# Mutating a minibinder against a Zophobas morio ricin B lectin domain protein

The target was a ricin B lectin domain-containing protein from Zophobas morio, and the binder was an 87-residue minibinder.

Target sequence: MASYKIKWYTNFYLVLAFYTNFVLTSGDCKDLYQQQLLRSTASAMVVESTNPSQVQLQVFLSTAQQLWSFQRGSRAGLFYILHESSGMVLDINICDSEGQSCTLKLTSLNPSNRQQQWFINKDGTIANSFNLMNLEVQGGIYAKGTPIVISNPNGLLQQQFTLQDRSQ

Starting binder: MKFSESDFDVEKPKNRSDFILNLLQLFQKLRKERGSSGDDDFDELDEFLREFNEQFPDFFAFDGDDDEEDFEDEIEFIKEIYRYALQ

The predicted pose of the binder on its target:
């Protein structure tokens, strides 16, 4: 589990300035990250789905199955991750019995389903609002077809993604 | 509940989801160390979050507004996460 330490703050002004700048640079168009590649930072491959039960790492092929839109969720600062070719959203499928990881699926958008709402963090992590697990290239195995899952935060590059406008 | 300096080893939050996770882990640590056990952990969590905010009011001001309604919404959100993720 990644160690994340919270510092004592005595200066509200510094916290305000930090978040104001960050929000303005990342959130000024909202609903906005349309037609994005969801790229694994470590491998340069992209997240793809060819059917609703399969979310996987794949080489860039310039298909609609590799395009995602990030639409505002029902709670501030959260997003649906919409799969362009299917019109469905990223959702939790099955979690292991030890609570270490969950597989993913695509399902129809349901505003009351918190498993469909995600934090899109500025440090390149993407976390599910239901259980705080991070999107991950399973096990750090950077091969075509490797499942995309969620797992407990671990600070590793396998949990790092970059949102990019469609690119070649 | 009073937070001691030894209960915190906290770096500046890099993201909201990690802050929430670390906050809930701190709650569980403190609850275990105090011997609290039982089905009333949501009432204890509510009190913990409010006491944390009293001591560190800037931590819950992620969008730069210290709106009491925004804090109440965030508490409810954190409690929902605890209900399903960390039981």
């Amino acid at each position: 589990m990644a160690s994340y330490k919270i510092k004592w703050y005595t200066n509200f002004y510094l916290v305000l300035a930090f978040y104001t700048n960050f929000v303005l640079t990342s959130g000024d168009c909202k609903d906005l990250y349309q037609q994005q590649l969801l790229r694994s930072t470590a491998s340069a491959m992209v997240v793809e789905s060819t059917n609703p039960s399969q979310v996987q790492l794949q080489v860039f092929l310039s298909t609609a199955q590799q395009l995602w839109s990030f639409q505002r969720g029902s709670r501030a600062g959260l997003f649906y991750i919409l799969h362009e070719s299917s019109g469905m959203v990223l959702d939790i499928n099955i979690c292991d019995s030890e609570g270490q990881s969950c597989t993913l699926k695509l399902t129809s958008l349901n505003p009351s389903n918190r498993q469909q709402q995600w934090f899109i963090n500025k440090d390149g992590t993407i976390a599910n609002s239901f259980n705080l697990m991070n999107l991950e290239v399973q096990g750090g195995i950077y091969a075509k077809g490797t499942p995309i899952v969620i797992s407990n935060p671990n600070g590793l590059l396998q949990q790092q993604f970059t949102l990019q406008d469609r690119s070649q | 509940m009073k937070f001691s300096e030894s209960d915190f080893d906290v770096e500046k939050p890099k993201n909201r989801s990690d802050f929430i996770l670390n906050l809930l882990q701190l709650f569980q640590k403190l609850r275990k160390e105090r011997g609290s056990s039982g089905d009333d952990d949501f009432d204890e969590l509510d009190e913990f979050l409010r006491e944390f905010n009293e001591q560190f009011p800037d931590f819950f001001a992620f969008d730069g507004d210290d709106d009491e309604e925004d804090f109440e919404d965030e508490i409810e959100f954190i409690k929902e996460i605890y209900r399903y993720a960390l039981q």

In the starting model, the binder's first and third helices met a loop-rich site on the target. The target offered hydrophobic side chains at Leu78, Phe119, Phe130, Leu132 and Pro153, with Arg75, Arg114, Asn121 and Asn131 providing polar surroundings. Binder Arg16, Ser17, Ile20 and Leu21 faced it from helix 1, and Phe77, Glu80, Ile81, Tyr84 and Ala85 from helix 3.

Every structure and outcome here came from computer prediction, with no assay behind it. A script chose the mutations, all in the binder, and each design was compared with the parent sequence, meaning the best one up to that point.

## 1. p.Arg16Ile/p.Ile81Gln

Compared with the parent sequence, the binder carrying p.Arg16Ile/p.Ile81Gln showed a loss of predicted affinity. Binder Arg16 had hydrogen-bonded to the backbone of target Ala76 and rested against Phe119, while binder Ile81 had covered target Leu132. The variant could not be placed reliably. Isoleucine has no side-chain hydrogen-bond donor and glutamine is a polar partner for a leucine, so either change could have hurt. Both were dropped.

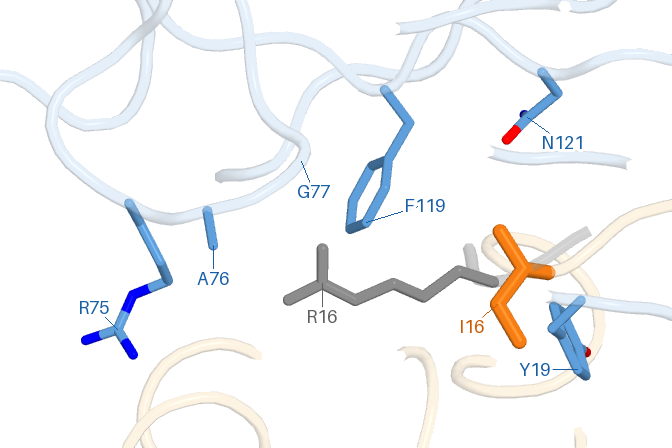
p.Arg16Ile laid onto the parent's pose near target Arg75, Ala76 and Phe119, with the old side chain gray, the new one orange and target residues blue. Only one of the repeated predictions is pictured each time, with dashes for its possible hydrogen bonds; the discussion ignores those that don't recur across predictions.

## 2. p.Asn15Ser/p.Ala61Phe/p.Asp66Glu

With p.Asn15Ser/p.Ala61Phe/p.Asp66Glu, binding was predicted to be better. In the loop before helix 1, binder Asn15 had touched target Asn121 and hydrogen-bonded to Asp123. The shorter serine bonded to Asn121 instead. In another binder loop, the new Phe61 only grazed target Ser26, and position 66 stayed clear of the target. The pose also moved, bringing binder Asp63 against target Ala76. No single mutation could be credited, and all three were carried forward.

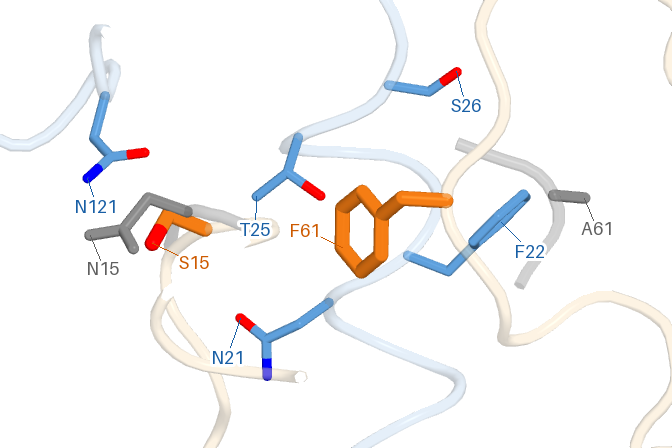
p.Asn15Ser and p.Ala61Phe, with the old binder laid onto the new pose, near target Phe22, Ser26 and Asn121.

## 3. p.Ser17Arg/p.Leu26Met/p.Phe48Tyr

In the p.Ser17Arg/p.Leu26Met/p.Phe48Tyr variant, modelled recognition of the target was far poorer than in the parent sequence. Binder Ser17 had sat against target Phe119 and hydrogen-bonded to Asn121, a spot where arginine may simply have been too big. Binder Leu26 had brushed target Trp8, and Phe48 in helix 2 had leaned on it. With no trustworthy model of the new complex, crowding remained a guess. The parent was kept.

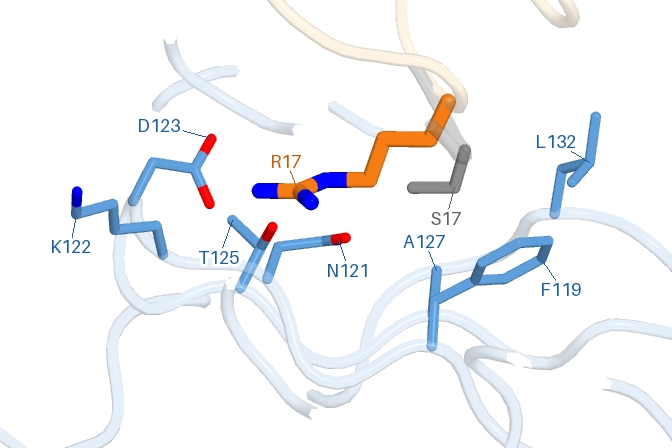
p.Ser17Arg laid onto the parent's pose among target Phe119, Asn121, Asp123 and Leu132.

## 4. p.Arg16Gly/p.Leu21Ala/p.Phe52Glu

Against the parent sequence, the binder carrying p.Arg16Gly/p.Leu21Ala/p.Phe52Glu showed a large drop in predicted affinity, and no convincing pose emerged. Glycine removed the side chain that had reached target Ala76 and Phe119, and it tends to destabilize helices. Alanine cut away most of binder Leu21, which had covered target Leu132 and Pro153. Glutamate put a charge where binder Phe52 had met target Trp8. Any of these could have contributed, and none was retained.

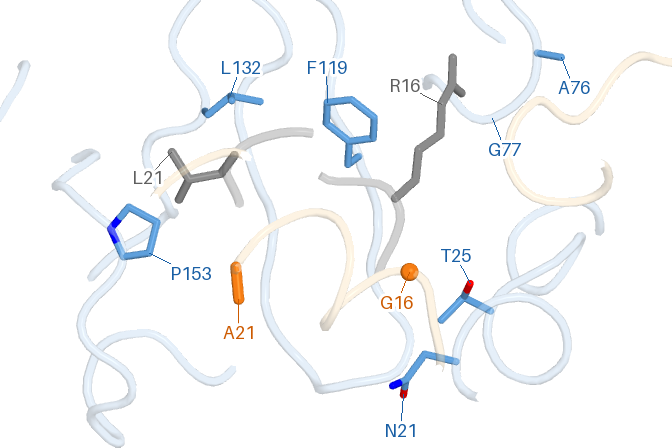
p.Arg16Gly and p.Leu21Ala laid onto the parent's pose near target Ala76, Phe119, Leu132 and Pro153.

## 5. p.Arg16Gln/p.Leu21Val

When p.Arg16Gln/p.Leu21Val was introduced, binding was expected to be much poorer. These were gentler changes at the same helix 1 positions, yet the binder again lacked a dependable placement. Glutamine removed a positive charge from beside target Arg75, but it is shorter than arginine and may have missed the Ala76 backbone. Valine has less reach than leucine toward target Leu132 and Pro153, and suits helices less well. The pair was discarded.

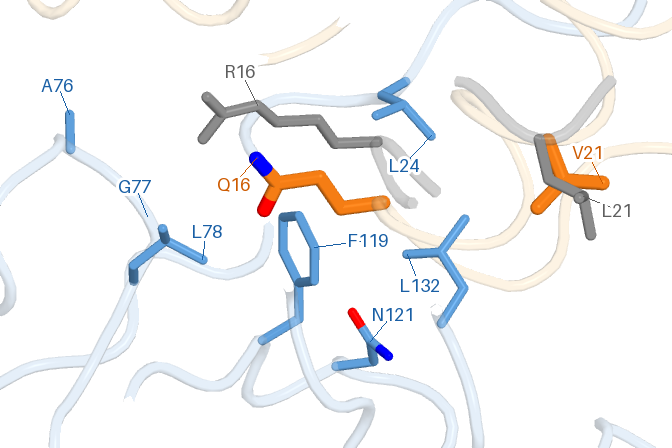
p.Arg16Gln and p.Leu21Val with target Ala76, Phe119, Asn121 and Leu132.

## 6. p.Glu5Ser/p.Tyr84Asn

In the p.Glu5Ser/p.Tyr84Asn variant, predicted recognition improved over the parent sequence. Binder Tyr84, late in helix 3, had simply rested on target Phe130. Asparagine kept that contact and added a hydrogen bond to the Phe130 backbone, a plausible advantage of a compact amide beside a loop. Position 5 had no lasting contact either way. However, the pose shifted too, bringing binder Phe3 onto target Leu14 and binder Pro13 onto target Tyr19 and Phe22, so the gain may have had several sources. Both mutations entered the parent.

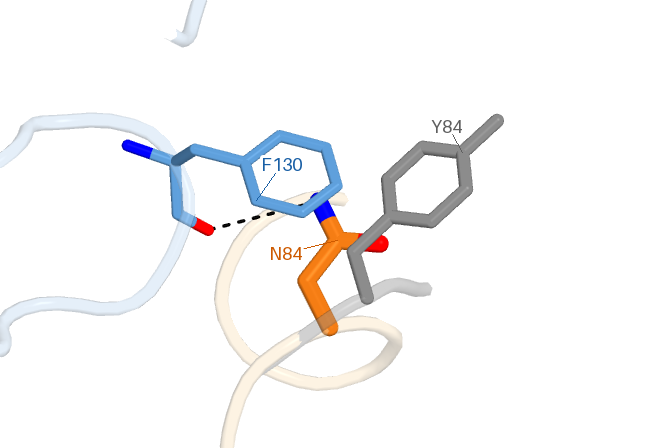
p.Tyr84Asn beside target Phe130.

## 7. p.Phe3Leu/p.Phe8Leu/p.Asn84Tyr

Relative to the parent sequence, the binder carrying p.Phe3Leu/p.Phe8Leu/p.Asn84Tyr lost predicted affinity. In the binder's opening loop, Phe3 had lain against target Asn11 and Leu14, whereas leucine only skimmed Asn11. At position 8, leucine kept target Leu14 but lost Val15. Restoring binder Tyr84 preserved contact with target Phe130 and removed the backbone hydrogen bond. That fitted a preference for asparagine, although the smaller loop side chains could also explain the loss. The parent stayed.

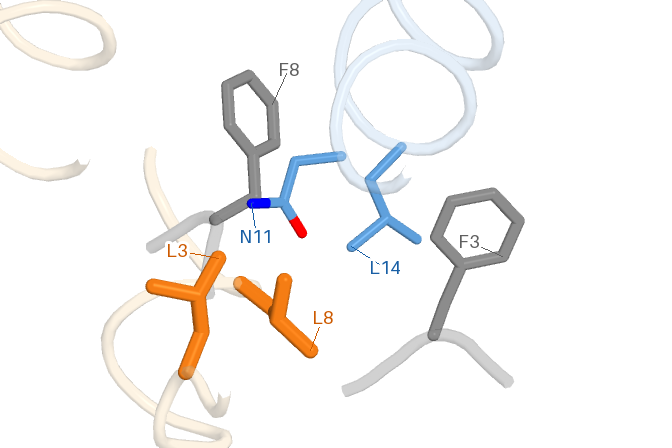
p.Phe3Leu and p.Phe8Leu, with the old binder laid onto the new pose, near target Asn11 and Leu14.

## 8. p.Leu21Arg/p.Phe59Tyr/p.Ala85Pro

With p.Leu21Arg/p.Phe59Tyr/p.Ala85Pro, binding was computed to be poorer. Binder Arg21 kept leucine's contact with target Leu132, bonded to its backbone and reached Pro153. However, binder Phe59 had nestled among target Leu16, Tyr19, Thr20 and Val23, and the more polar tyrosine held none of them. Proline, a helix breaker, lost the contact between binder Ala85 and target Asn131. In the altered pose, binder Glu80 gained a salt bridge to target Arg75, but binder Asp18 approached the like-charged target Asp123. The losses apparently outweighed the new bonds, and the design was set aside.

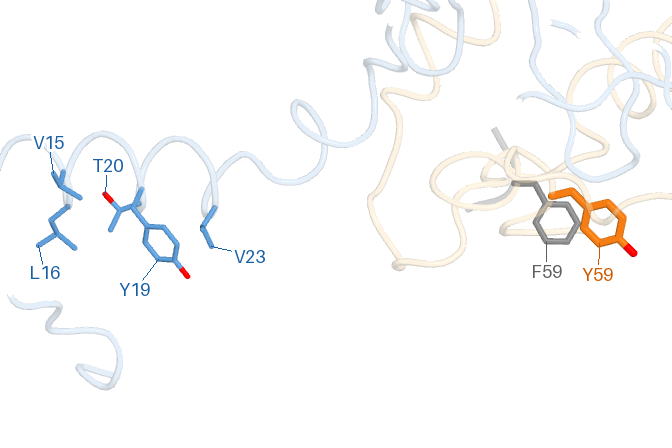
p.Phe59Tyr with target Leu16, Tyr19, Thr20 and Val23.

## 9. p.Val10Ile/p.Phe56Ile

In the p.Val10Ile/p.Phe56Ile variant, modelled recognition was poorer than in the parent sequence. Both positions lay in binder loops. Position 10 traded target Phe18 for Leu14. Binder Phe56 had pressed against target Phe12 and Leu16, but isoleucine made only glancing contact with Tyr19. As the pose moved, binder Phe3, Leu30 and Arg34 also lost contacts near the target's N-terminus. Reduced packing was a likely cause, and neither mutation was kept.

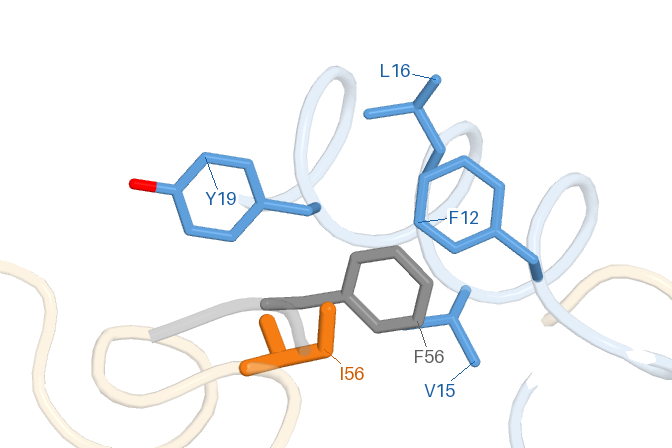
p.Phe56Ile near target Phe12, Leu16 and Tyr19.

## 10. p.Asp65Glu/p.Glu68Gly/p.Ala85Arg

Compared with the parent sequence, the binder carrying p.Asp65Glu/p.Glu68Gly/p.Ala85Arg gained predicted affinity. Binder Ala85 had only touched target Asn131, while arginine, with its long reach and hydrogen-bond donors, also bonded to that residue's backbone. Binder Glu65 just brushed target Lys30, and position 68 remained out of contact. Elsewhere, binder Glu69 bonded to the target Ala76 backbone, and some packing was lost, including binder Ile20 against target Phe119. Arg85 offered the most direct explanation but was not tested alone. All three mutations were adopted.

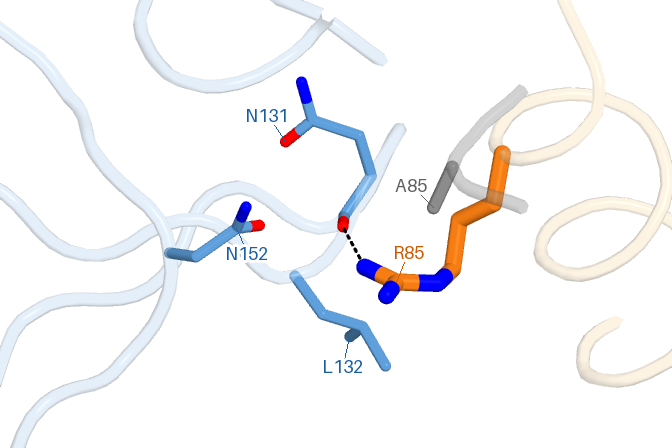
p.Ala85Arg with target Asn131, Leu132 and Asn152.

## 11. p.Arg16Asp/p.Arg34Phe

When p.Arg16Asp/p.Arg34Phe was introduced, binding was predicted to weaken. Aspartate removed the like-charge pairing of binder Arg16 with target Arg75 and still touched Phe119, but it lost the hydrogen bond to the Ala76 backbone. Further along helix 1, position 34 switched from target Trp8 to Tyr9, and binder Phe27 and Phe48 also left Trp8 as the pose changed. The backbone bond may have been worth more than the charge relief, though position 34 clouded the comparison. The parent was unchanged.

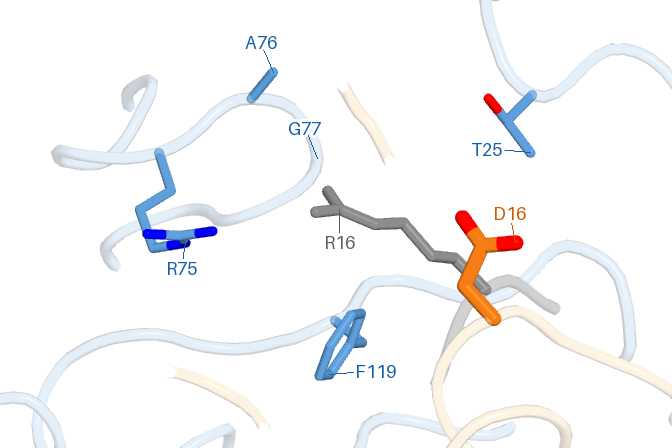
p.Arg16Asp near target Arg75, Ala76 and Phe119.

## 12. p.Leu21Tyr/p.Ile81Thr

In the p.Leu21Tyr/p.Ile81Thr variant, computed recognition was better than in the parent sequence. Binder Tyr21 covered target Leu132 and Pro153 as leucine had, now with a broad ring. Binder Thr81 kept isoleucine's contact with target Leu132, and its hydroxyl allowed a hydrogen bond to Arg114. Binder Phe77 gained a backbone hydrogen bond with target Arg114, and binder Arg85 bonded to target Asn152, while binder Glu69 lost its bond to target Ala76. Either mutation could have driven the gain, and both were carried forward.

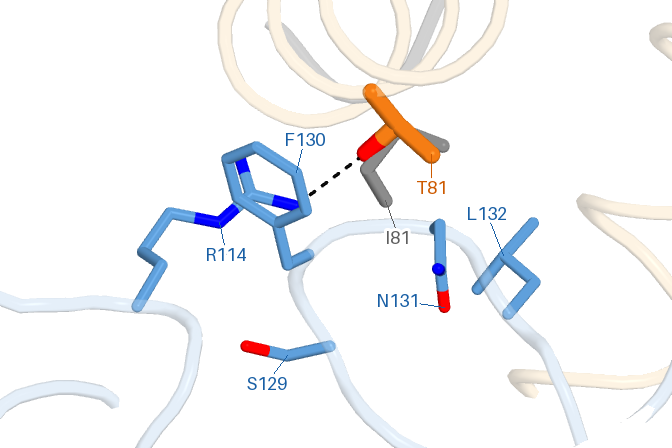
p.Ile81Thr among target Arg114, Phe130, Asn131 and Leu132.

## 13. p.Asp39Glu/p.Asp58Glu

Next to the parent sequence, the binder carrying p.Asp39Glu/p.Asp58Glu showed essentially no change in predicted affinity. Both mutations preserved the charge at loop positions that had no persistent target contact before or after. The pose moved and binder Phe77 lost touch with target Leu78, at no evident cost. The parent was retained.

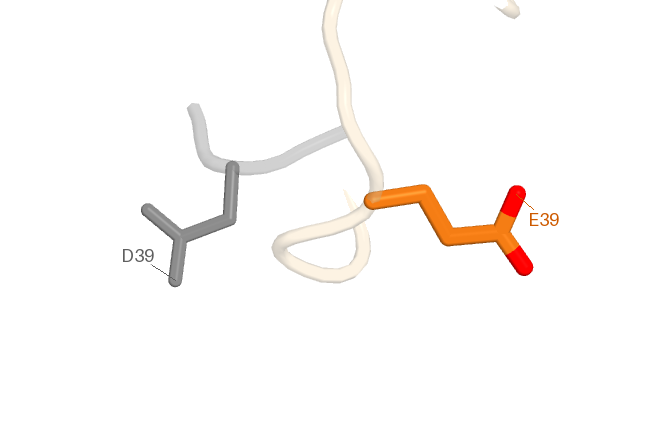
p.Asp39Glu, with the old binder laid onto the new pose and no target residue near enough to draw.

## 14. p.Arg16Asp/p.Leu24Ile/p.Phe77Asp

With p.Arg16Asp/p.Leu24Ile/p.Phe77Asp, binding was expected to be far poorer, and no reliable complex was obtained. Binder Phe77 had been surrounded by target Arg75, Leu78, Arg114, Phe119 and Ser129. A small, charged aspartate probably could not fill that space, even with arginines nearby. Binder Arg16, the partner of target Ala76 and Phe119, was removed too, while binder Leu24 had been only at the fringe of target Leu132. Asp16 had still allowed a pose in design 11, which cast suspicion on Asp77 without isolating it. All three were rejected.

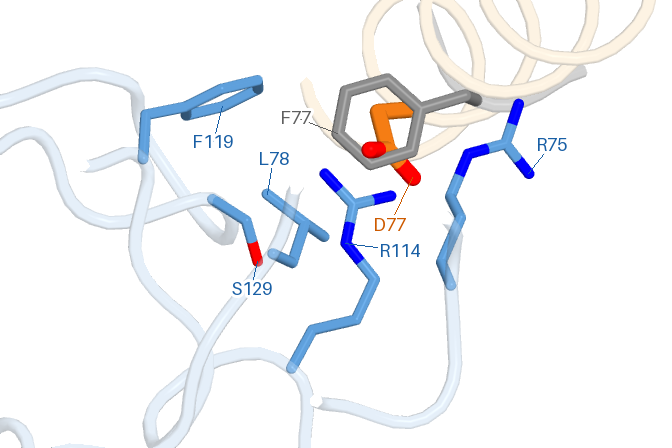
p.Phe77Asp laid onto the parent's pose among target Arg75, Leu78, Arg114, Phe119 and Ser129.

## 15. p.Asn53Ala/p.Thr81Ile

In the p.Asn53Ala/p.Thr81Ile variant, predicted recognition was about equal to that of the parent sequence. Position 53, in helix 2, made no regular target contact either way. Restoring binder Ile81 gave up the hydrogen bond to target Arg114 but added Asn131 to its contact with Leu132. In the shifted pose, binder Phe77 lost target Leu78 and its bond with Arg114, while binder Asp73 formed a salt bridge with target Arg75. Threonine thus seemed dispensable, hinting that Tyr21 had mattered in design 12. The parent stayed in place.

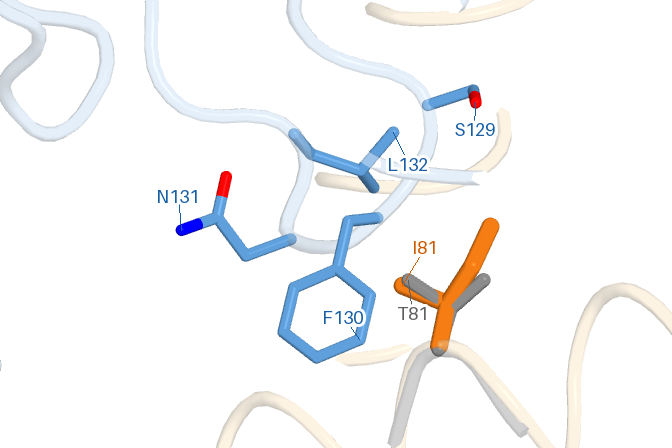
p.Thr81Ile, with the old binder laid onto the new pose, near target Phe130, Asn131 and Leu132.

## 16. p.Thr81Leu/p.Arg85Ser

In comparison to the parent sequence, the binder carrying p.Thr81Leu/p.Arg85Ser showed a steep loss of predicted affinity. Binder Leu81 lay against target Phe130 and Leu132 without threonine's bond to Arg114. Binder Ser85 kept none of arginine's interactions with target Asn131 and Asn152. The pose changed, and binder Phe77 lost target Leu78, Ser129 and its Arg114 bond. Since design 15 had tolerated losing the Arg114 bonds, the removal of Arg85 or leucine's different shape seemed likelier causes. Neither mutation was kept.

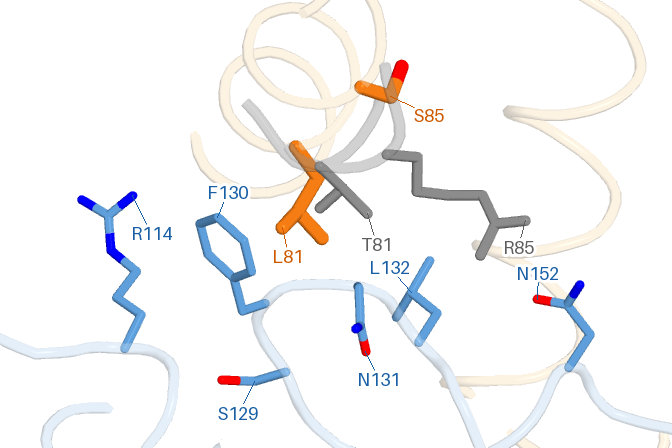
p.Thr81Leu and p.Arg85Ser with target Arg114, Phe130, Asn131, Leu132 and Asn152.

## What the predictions favored

The best overall was design 12, which combined the mutations from designs 2, 6, 10 and 12. It was predicted to bind far better than the starting sequence, with a confidently modelled interface.

Final binder: MKFSSSDFDVEKPKSRSDFIYNLLQLFQKLRKERGSSGDDDFDELDEFLREFNEQFPDFFFFDGEEDGEDFEDEIEFIKETYRNRLQ

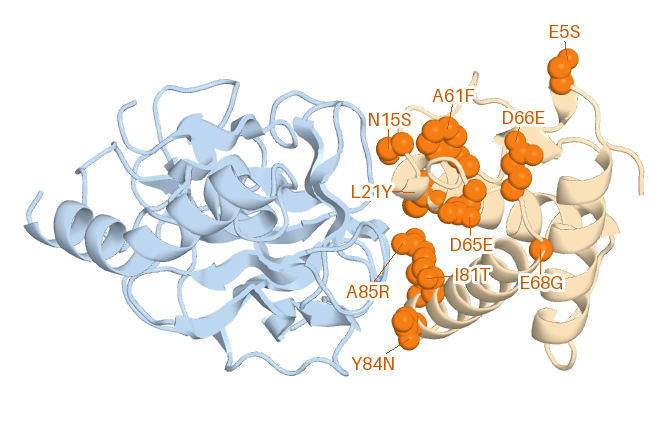
The whole final complex, with the target pale blue, the binder pale orange and side chains that differ from the start as orange spheres.

Mutations always came in groups, so the preferences at single positions remained inferences. On binder helix 1, the predictions favored arginine at 16 to reach the target's Ala76 backbone and Phe119, with small polar serines at 15 and 17 beside target Asn121. Binder Ile20 and a large side chain at 21, tyrosine in the best design, covered target Leu132, with the ring extending to Pro153.

On binder helix 3, they favored phenylalanine at 77 against the patch around target Phe119, with Glu80 paired to target Arg114. Position 81 accepted a beta-branched threonine or isoleucine against target Leu132. Binder Asn84 and Arg85 supplied hydrogen bonds to the backbone of target Phe130 and Asn131, and Arg85 also reached Asn152.

The predictions argued against replacing binder Arg16, putting a bulky residue at 17, shrinking 21, placing a charge at 77, or using proline or serine at 85. Designs that replaced the binder phenylalanines facing the target's N-terminal stretch also fared worse, although those contacts were not part of the final confident interface. Above all, the models favored hydrophobic cover over target Phe119 and Leu132, bordered by side chains able to hydrogen-bond to the target's loop backbone.